Interviewer: What is the target?

Designer: A DUF7673 domain-containing protein from Pseudomonadaceae, possibly just one domain of it. The binder is a helical minibinder of 92 residues.

Interviewer: The target's sequence is: MGRSISATLAKALAYQLQRPAIVIAGEQALHRLIPVALRDSGQSRVIGRLLLNLYDGSAYPFDLTELRLLDLELFEDSLRVLMLDYSPEVNVHERVPNGTAIWQRLIALWAPAAVTK

The starting binder is: NSPSSRRIEYRELQLDRLMDLIIEYAKEQKEQIAEESAGDEEAREAALEAARAKFREYMEILKATNAPFMGDYFRTRYKAAKDRIEAIFGVQ

Predicted complex (target, then binder):
Amino acid sequence: MGRSISATLAKALAYQLQRPAIVIAGEQALHRLIPVALRDSGQSRVIGRLLLNLYDGSAYPFDLTELRLLDLELFEDSLRVLMLDYSPEVNVHERVPNGTAIWQRLIALWAPAAVTK
Amino acid sequence: NSPSSRRIEYRELQLDRLMDLIIEYAKEQKEQIAEESAGDEEAREAALEAARAKFREYMEILKATNAPFMGDYFRTRYKAAKDRIEAIFGVQ
Repeated sequence: MGRSISATLAKALAYQLQRPAIVIAGEQALHRLIPVALRDSGQSRVIGRLLLNLYDGSAYPFDLTELRLLDLELFEDSLRVLMLDYSPEVNVHERVPNGTAIWQRLIALWAPAAVTK
Repeated sequence: NSPSSRRIEYRELQLDRLMDLIIEYAKEQKEQIAEESAGDEEAREAALEAARAKFREYMEILKATNAPFMGDYFRTRYKAAKDRIEAIFGVQ
């Protein structure tokens, strides 16, 4: 739309300059979210499904309105992970130790059934 | 394609668009310099020098944040964009 080139560029460059801090904050948030996702609460399901979506969005669609179910701190951590994953150099599971095993467990816990009623 | 390779392709597209945007902005700035400094060679030279410094800083931001991740694709695109920007501001 009619946004000026300079305003658009300034926002994009600000993200580039902030990228190292975004990575640190996003990886810290990911480390906090994973243990929650591995529990069996309603919030665990929301976070687990979000992490599956970031891993493979075509296989694991995610309903964004489920973020409303999260405690504020968990919602804020989810946003940090989204900021991190906006310009990714690797898949989300590659950012954590034992990520492949963790995501296999998340799939077992939270992947949608083949048919839902 | 592995999941990691698809992730880097998205980032490469973002960077391509950003470098195109920097080039568009450089063209806009060159036109503004020509209009604002018409008939004043000293003002034009000073404005072109300031623009070169400003756009060099933009390109250094991209290099500092992306070069470790992007390999030959990024280096080729970065060099082309940098050369284009230098040409826009009249590096003789």

Where is the site?

Designer: It spans the target's helical face from T8 to P20, the loop before it, and a patch around L54, Y55 and Y86 to H93. The binder meets it mainly with its first two helices. Every structure here is modelled, and every verdict on binding is a prediction from that model's interface score, with nothing measured.

Interviewer: What does R11E+Q14M+L21H do?

Designer: This mutant is far less likely to bind, by the model, and has no reliable placement. It replaces binder R11's salt bridge partner for target E89 with a like charge, removes Q14's hydrogen bonding to target Y86 and S87, and puts a polar ring where L21 meets target I5, T8 and L9. Any of these could be responsible.

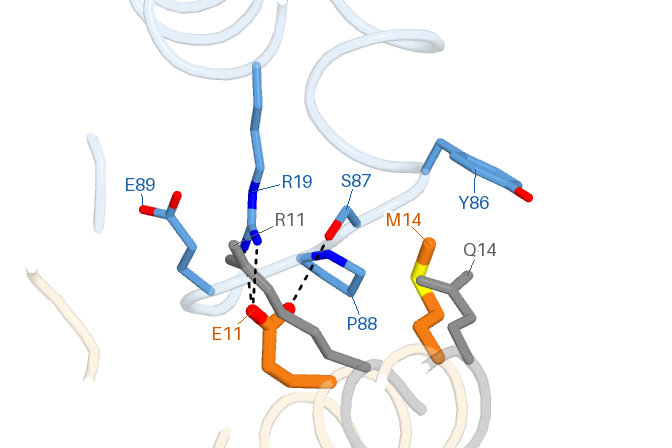
R11E and Q14M near target Y86, S87 and E89, with old side chains gray, new ones orange and target residues blue. The close-ups each come from a single predicted structure, whose polar contacts are dashed; the text follows the consensus of the predictions, so the two can differ.

Interviewer: And E24A+K27R+T76R?

Designer: It is predicted to be tolerated, with no real change. Alanine gives up most of binder E24's contact with target I5, and positions 27 and 76 make no lasting contact before or after. The starting binder remains the best design so far.

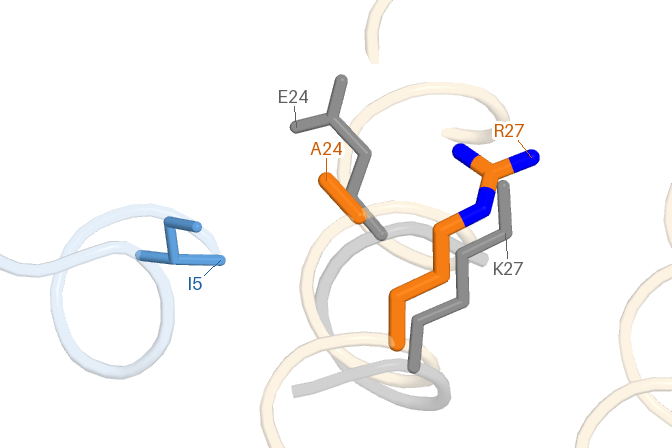
E24A and K27R with target I5.

Interviewer: How about R11M+Y25F+I61V?

Designer: It is inferior by the score. Methionine lies against target P88 and E89 but cannot form arginine's salt bridge. Binder F25 and V61 keep their predecessors' partners, so the lost charge pair is a plausible cause, though it isn't isolated.

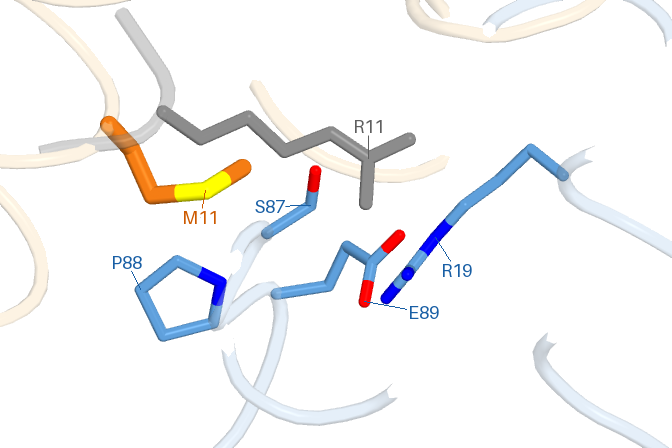
R11M with target R19, S87, P88 and E89.

Interviewer: What about E24A+E45A?

Designer: The calculation neither favors nor disfavors it. Binder position 45 stays off the interface, and A24 again only grazes target I5, suggesting that this contact adds little.

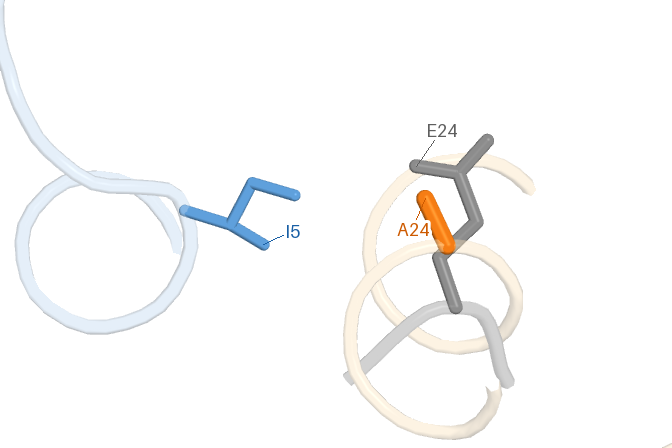
E24A beside target I5.

Interviewer: Take L21A+I61R.

Designer: The pair is predicted to be severely damaging, and the model cannot settle on a complex. Binder L21 covers target I5, T8 and L9, while I61 rests on target L17. Shrinking one and charging the other probably spoils the hydrophobic fit.

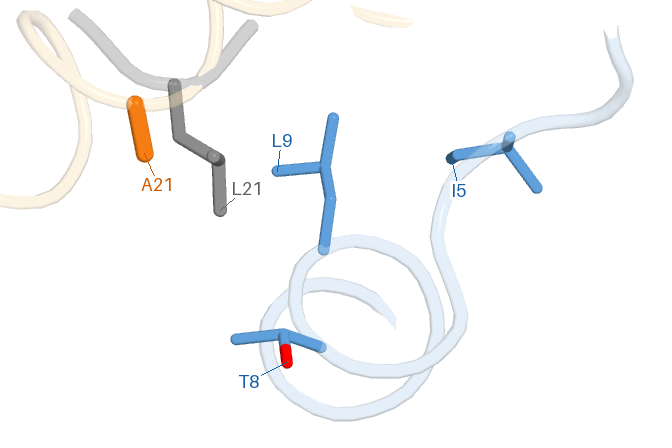
L21A with target I5, T8 and L9.

Interviewer: What happens with R7E+Q14N?

Designer: It is strongly disfavored by the calculation, with no trustworthy binding geometry. Binder R7 donates hydrogen bonds to the backbone of target L54 and Y55, which glutamate cannot do. Asparagine keeps Q14's amide but may fall short of target Y86.

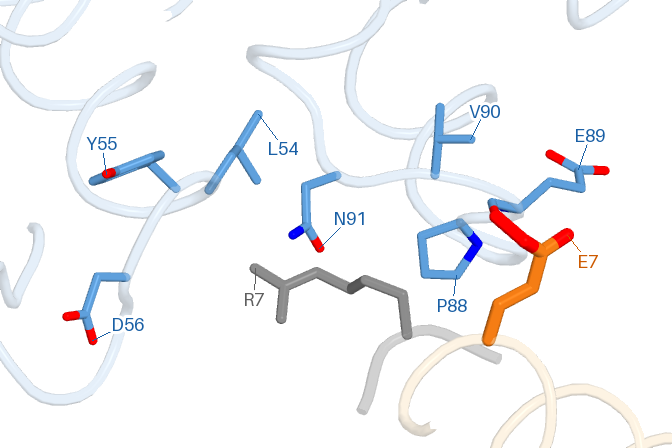
R7E among target L54, Y55 and P88 to N91.

Interviewer: And L15T+Y25R?

Designer: By the model, it is much less likely to bind. Binder position 15 loses only a faint touch on target Q16, but the binder docks differently. Where Y25 lay over target I5, S6 and L9, arginine meets L72 and F75 and hydrogen-bonds to L70's backbone. A long positive side chain may not suit the original spot.

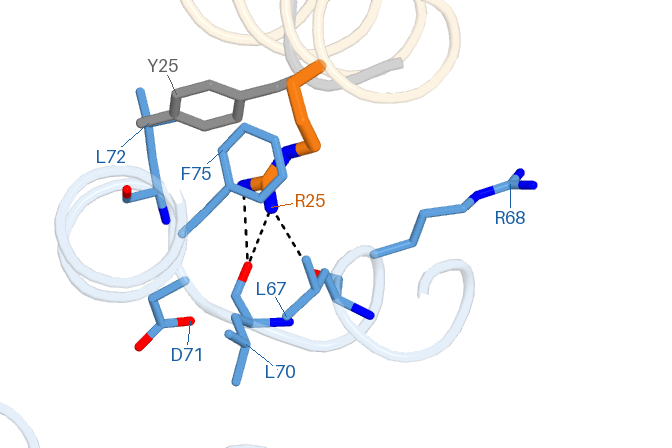
Y25R near target L70, L72 and F75, with the old binder laid onto the new pose.

Interviewer: How does I8Y+Y25W+Y58M fare?

Designer: It is about level by the score. Binder position 8 lets go of target E89, W25 keeps only target L9, and M58 covers target L9 and L13 as tyrosine did. Binder R7 shifts its hydrogen bonding from target L54 and Y55 to E89's backbone, so its original partners seem replaceable.

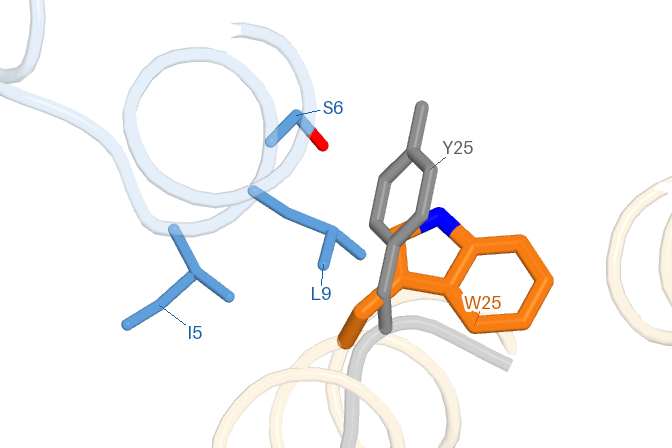
Y25W with target I5, S6 and L9.

Interviewer: What of R7K+Q14L+I22L?

Designer: The score ranks it far inferior. Binder K7 gains a salt bridge to target D85 but loses Y55 and V90. Binder L14 touches target Y86 and S87 without glutamine's hydrogen bonds, and L22 still meets target L9. I infer that the new charge pair cannot make up for the lost hydrogen bonding.

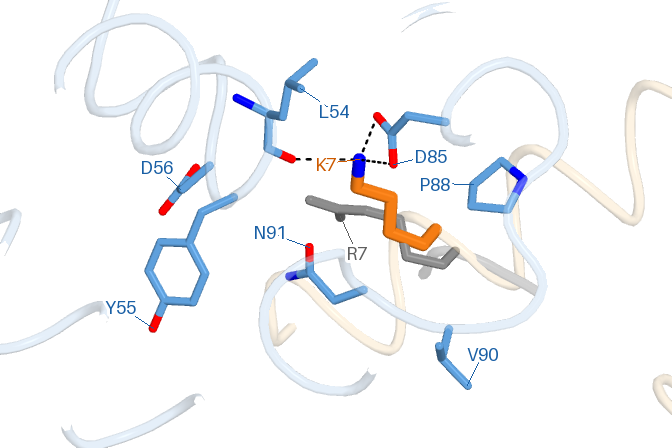
R7K with target L54, Y55, D85 and P88.

Interviewer: And I8V+L18Y+L21D?

Designer: The calculation heavily disfavors it and finds no dependable pose. Besides trimming binder I8, it puts a bulky ring where L18 meets target A12 and Q16, and a charge where L21 meets target L9. Crowding and burying a carboxylate are both plausible costs.

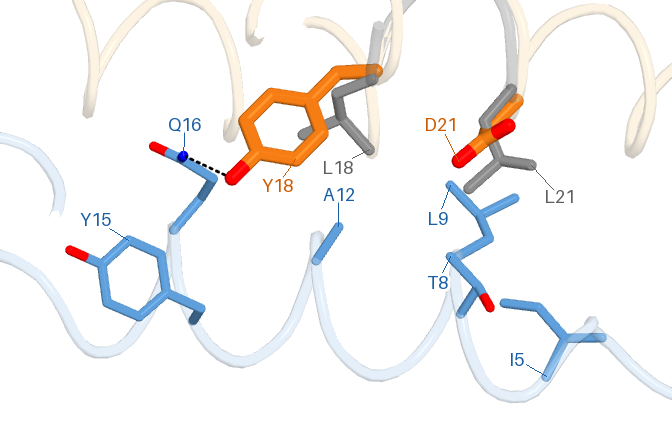
L18Y and L21D facing target I5, T8, L9, A12 and Q16.

Interviewer: What about L15I+N66F+F69Y?

Designer: It is predicted to be very damaging. Phenylalanine loses binder N66's hydrogen bond to target Q16 and hardly reaches that residue. Binder I15 makes no steady contact, while Y69 stays against target E89. The missing bond is a reasonable suspect.

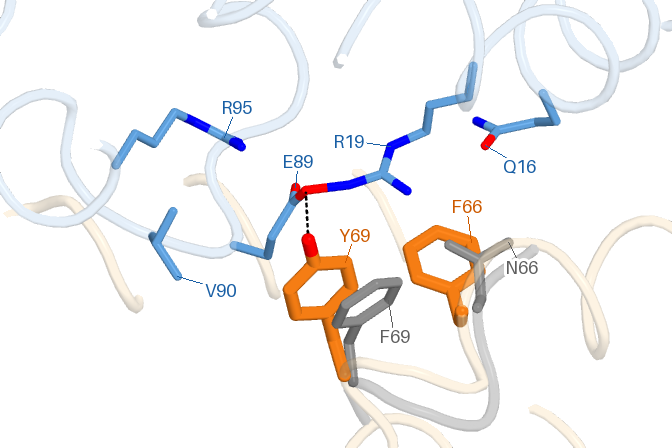
F69Y and N66F with target Q16, R19 and E89.

Interviewer: Consider I8H+L21V+Y58I.

Designer: This mutant is less likely to bind, by the model. Binder H8 leaves target E89, and I58 keeps target L13 but loses L9. V21 retains leucine's partners with a shorter side chain. Thinner coverage of the target's hydrophobic face may explain it.

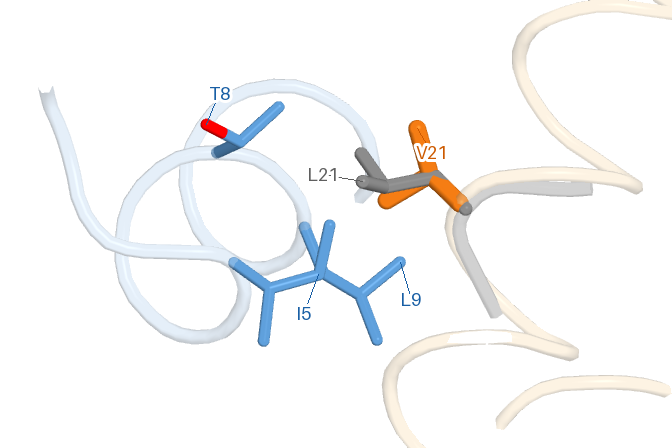
L21V with target I5, T8 and L9.

Interviewer: And T65Q+F69Y?

Designer: The pair is favored by the calculation and becomes the best design so far. Binder Q65 touches target Q16 without threonine's hydrogen bond, and Y69 rests on target E89 as phenylalanine did. Binder R7 switches its bonding to the backbone of target P88 and E89. These contacts don't clearly explain the gain, but they carry forward with both mutations. F69Y also appeared beside N66F, so that mutant's loss probably wasn't due to tyrosine alone.

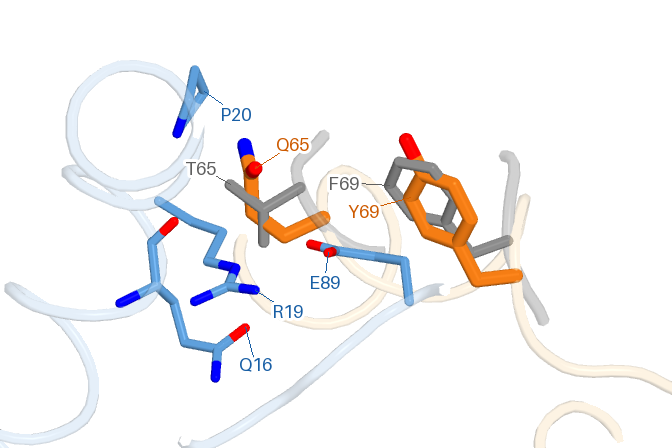
T65Q and F69Y with target Q16, R19, P20 and E89.

Interviewer: On that background, what does S4D+L18T+Y25D do?

Designer: It is predicted to be advantageous, and all three mutations join the best design so far. Binder D25 keeps tyrosine's neighbors and adds hydrogen bonds to target S6's side chain and backbone. A short carboxylate suits such donors near the start of a helix. Binder Q29, I33 and E36 now engage target R3. Meanwhile, binder D4 loses serine's bond to target N91, and T18 only brushes the target helix. D25 is an attractive explanation, but it isn't tested alone.

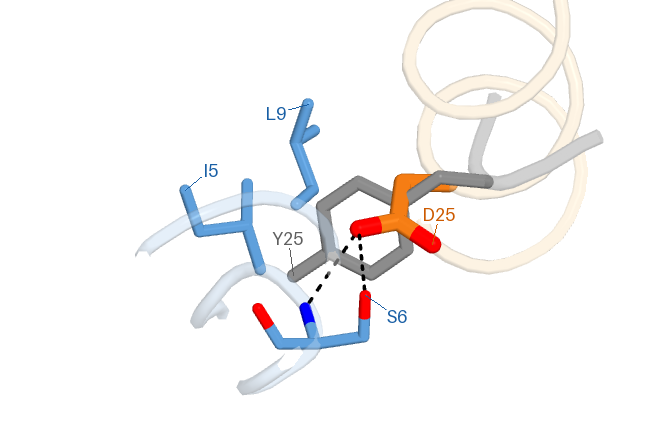
Y25D with target I5, S6 and L9.

Interviewer: How about L15F+Y58N+I61M?

Designer: By the score, it is inferior to the best design so far. Binder F15 finds no partner, N58 loses tyrosine's contact with target I5, and M61 spreads from target L17 onto L13 and Q16. Binder D25 also loses its bonds to target S6, so the ring at 58 may help hold that end in place.

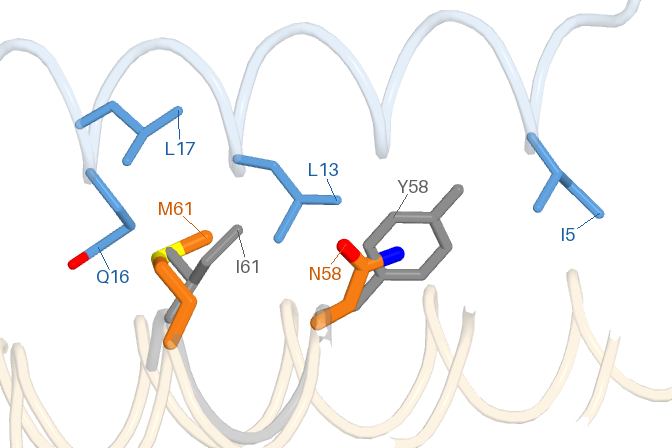
I61M and Y58N with target I5, L13, Q16 and L17.

Interviewer: And E36Q+I61A+L62F?

Designer: The model makes it far less likely to bind. Binder Q36 loses the salt bridge to target R3, and A61 no longer reaches target L17. F62 meets target Q16 as leucine did, so the two lost contacts are the likelier causes.

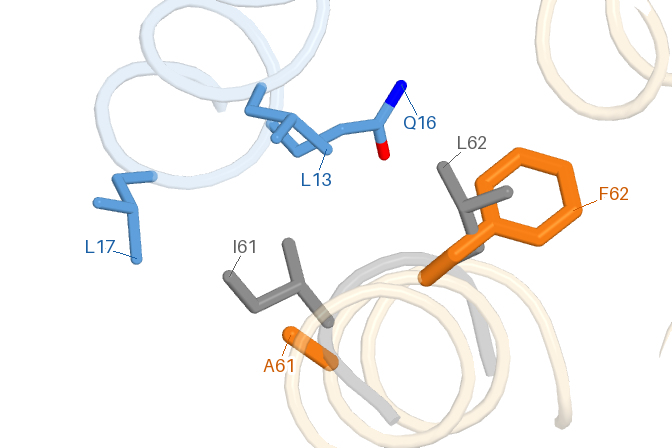
I61A and L62F with target L13, Q16 and L17.

Interviewer: What happens with L21I+D25L+N66E?

Designer: It is sharply disfavored by the calculation. The binder slides, leaving I21 only skimming target L9 and L13. Binder L25 cannot hydrogen-bond to target S6, and E66 loses asparagine's bond to target Q16. Those polar contacts may help keep the helices in register.

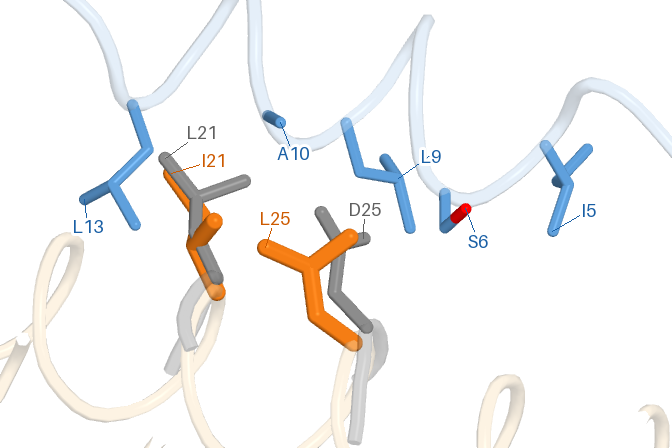
D25L and L21I near target S6, L9 and L13, with the old binder laid onto the new pose.

Interviewer: Take I22W+D25E+Y69I.

Designer: The combination is predicted to be damaging. Binder W22 extends from target L9 to I5 and L13, and I69 still meets target E89. E25 keeps the charge but loses the bonds to target S6, suggesting that aspartate's length matters.

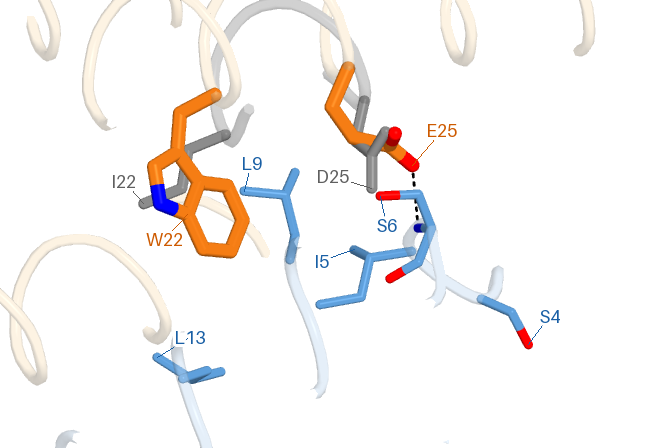
D25E and I22W with target I5, S6, L9 and L13.

Interviewer: And P3L+L15N?

Designer: Both together are predicted to be tolerated, without a gain, so neither is kept. Binder L3 retains proline's contacts with target Y55 and D56 but drops H93. N15 grazes target Q16 just as leucine does.

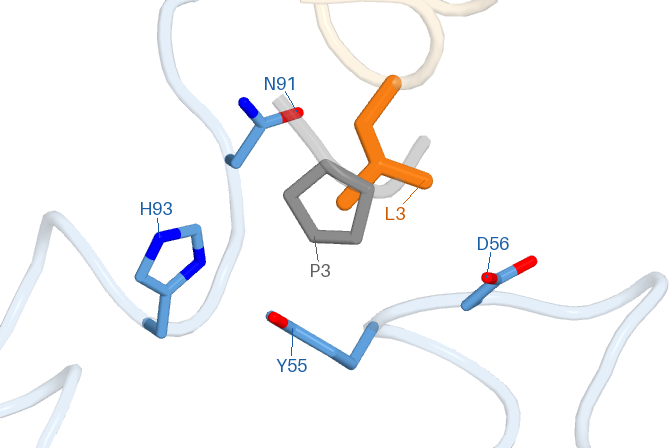
P3L with target Y55, D56, N91 and H93.

Interviewer: Which design comes out best overall?

Designer: The one carrying S4D+L18T+Y25D+T65Q+F69Y. It is far superior to the start by the score, and its interface is modelled with confidence.

Its sequence is: NSPDSRRIEYRELQLDRTMDLIIEDAKEQKEQIAEESAGDEEAREAALEAARAKFREYMEILKAQNAPYMGDYFRTRYKAAKDRIEAIFGVQ

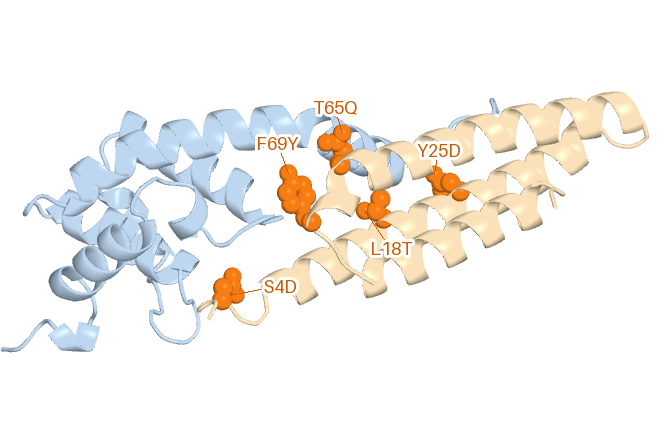
The final complex, with the target pale blue, the binder pale orange and side chains that differ from the start as orange spheres.

Interviewer: So what does this target want from a binder?

Designer: The predictions favor a hydrophobic center flanked by well-placed polar groups, though grouped mutations make each position's share an inference. In the center, binder L21, I22, Y58 and I61 cover the target's I5, T8, L9, L13 and L17. Every mutant that replaces L21 or I61 ranks lower, while 58 also accepts methionine on the starting background.

On one flank, the predictions favor arginine at binder 7 and 11 against the target's P88 and E89 loop, and glutamine at 14 to bond with target Y86's backbone. On the other, they favor aspartate at binder 25 for target S6 and glutamate at 36 for target R3. Binder N66 supplies an amide for target Q16, with Q65 alongside and Y69 against target E89.

Binder positions 3, 15 and 24 look permissive. The predictions argue against charging or shrinking the hydrophobic center, reversing the arginines' charge, and trading the hydrogen-bonding side chains at 14, 25 or 66 for greasy ones.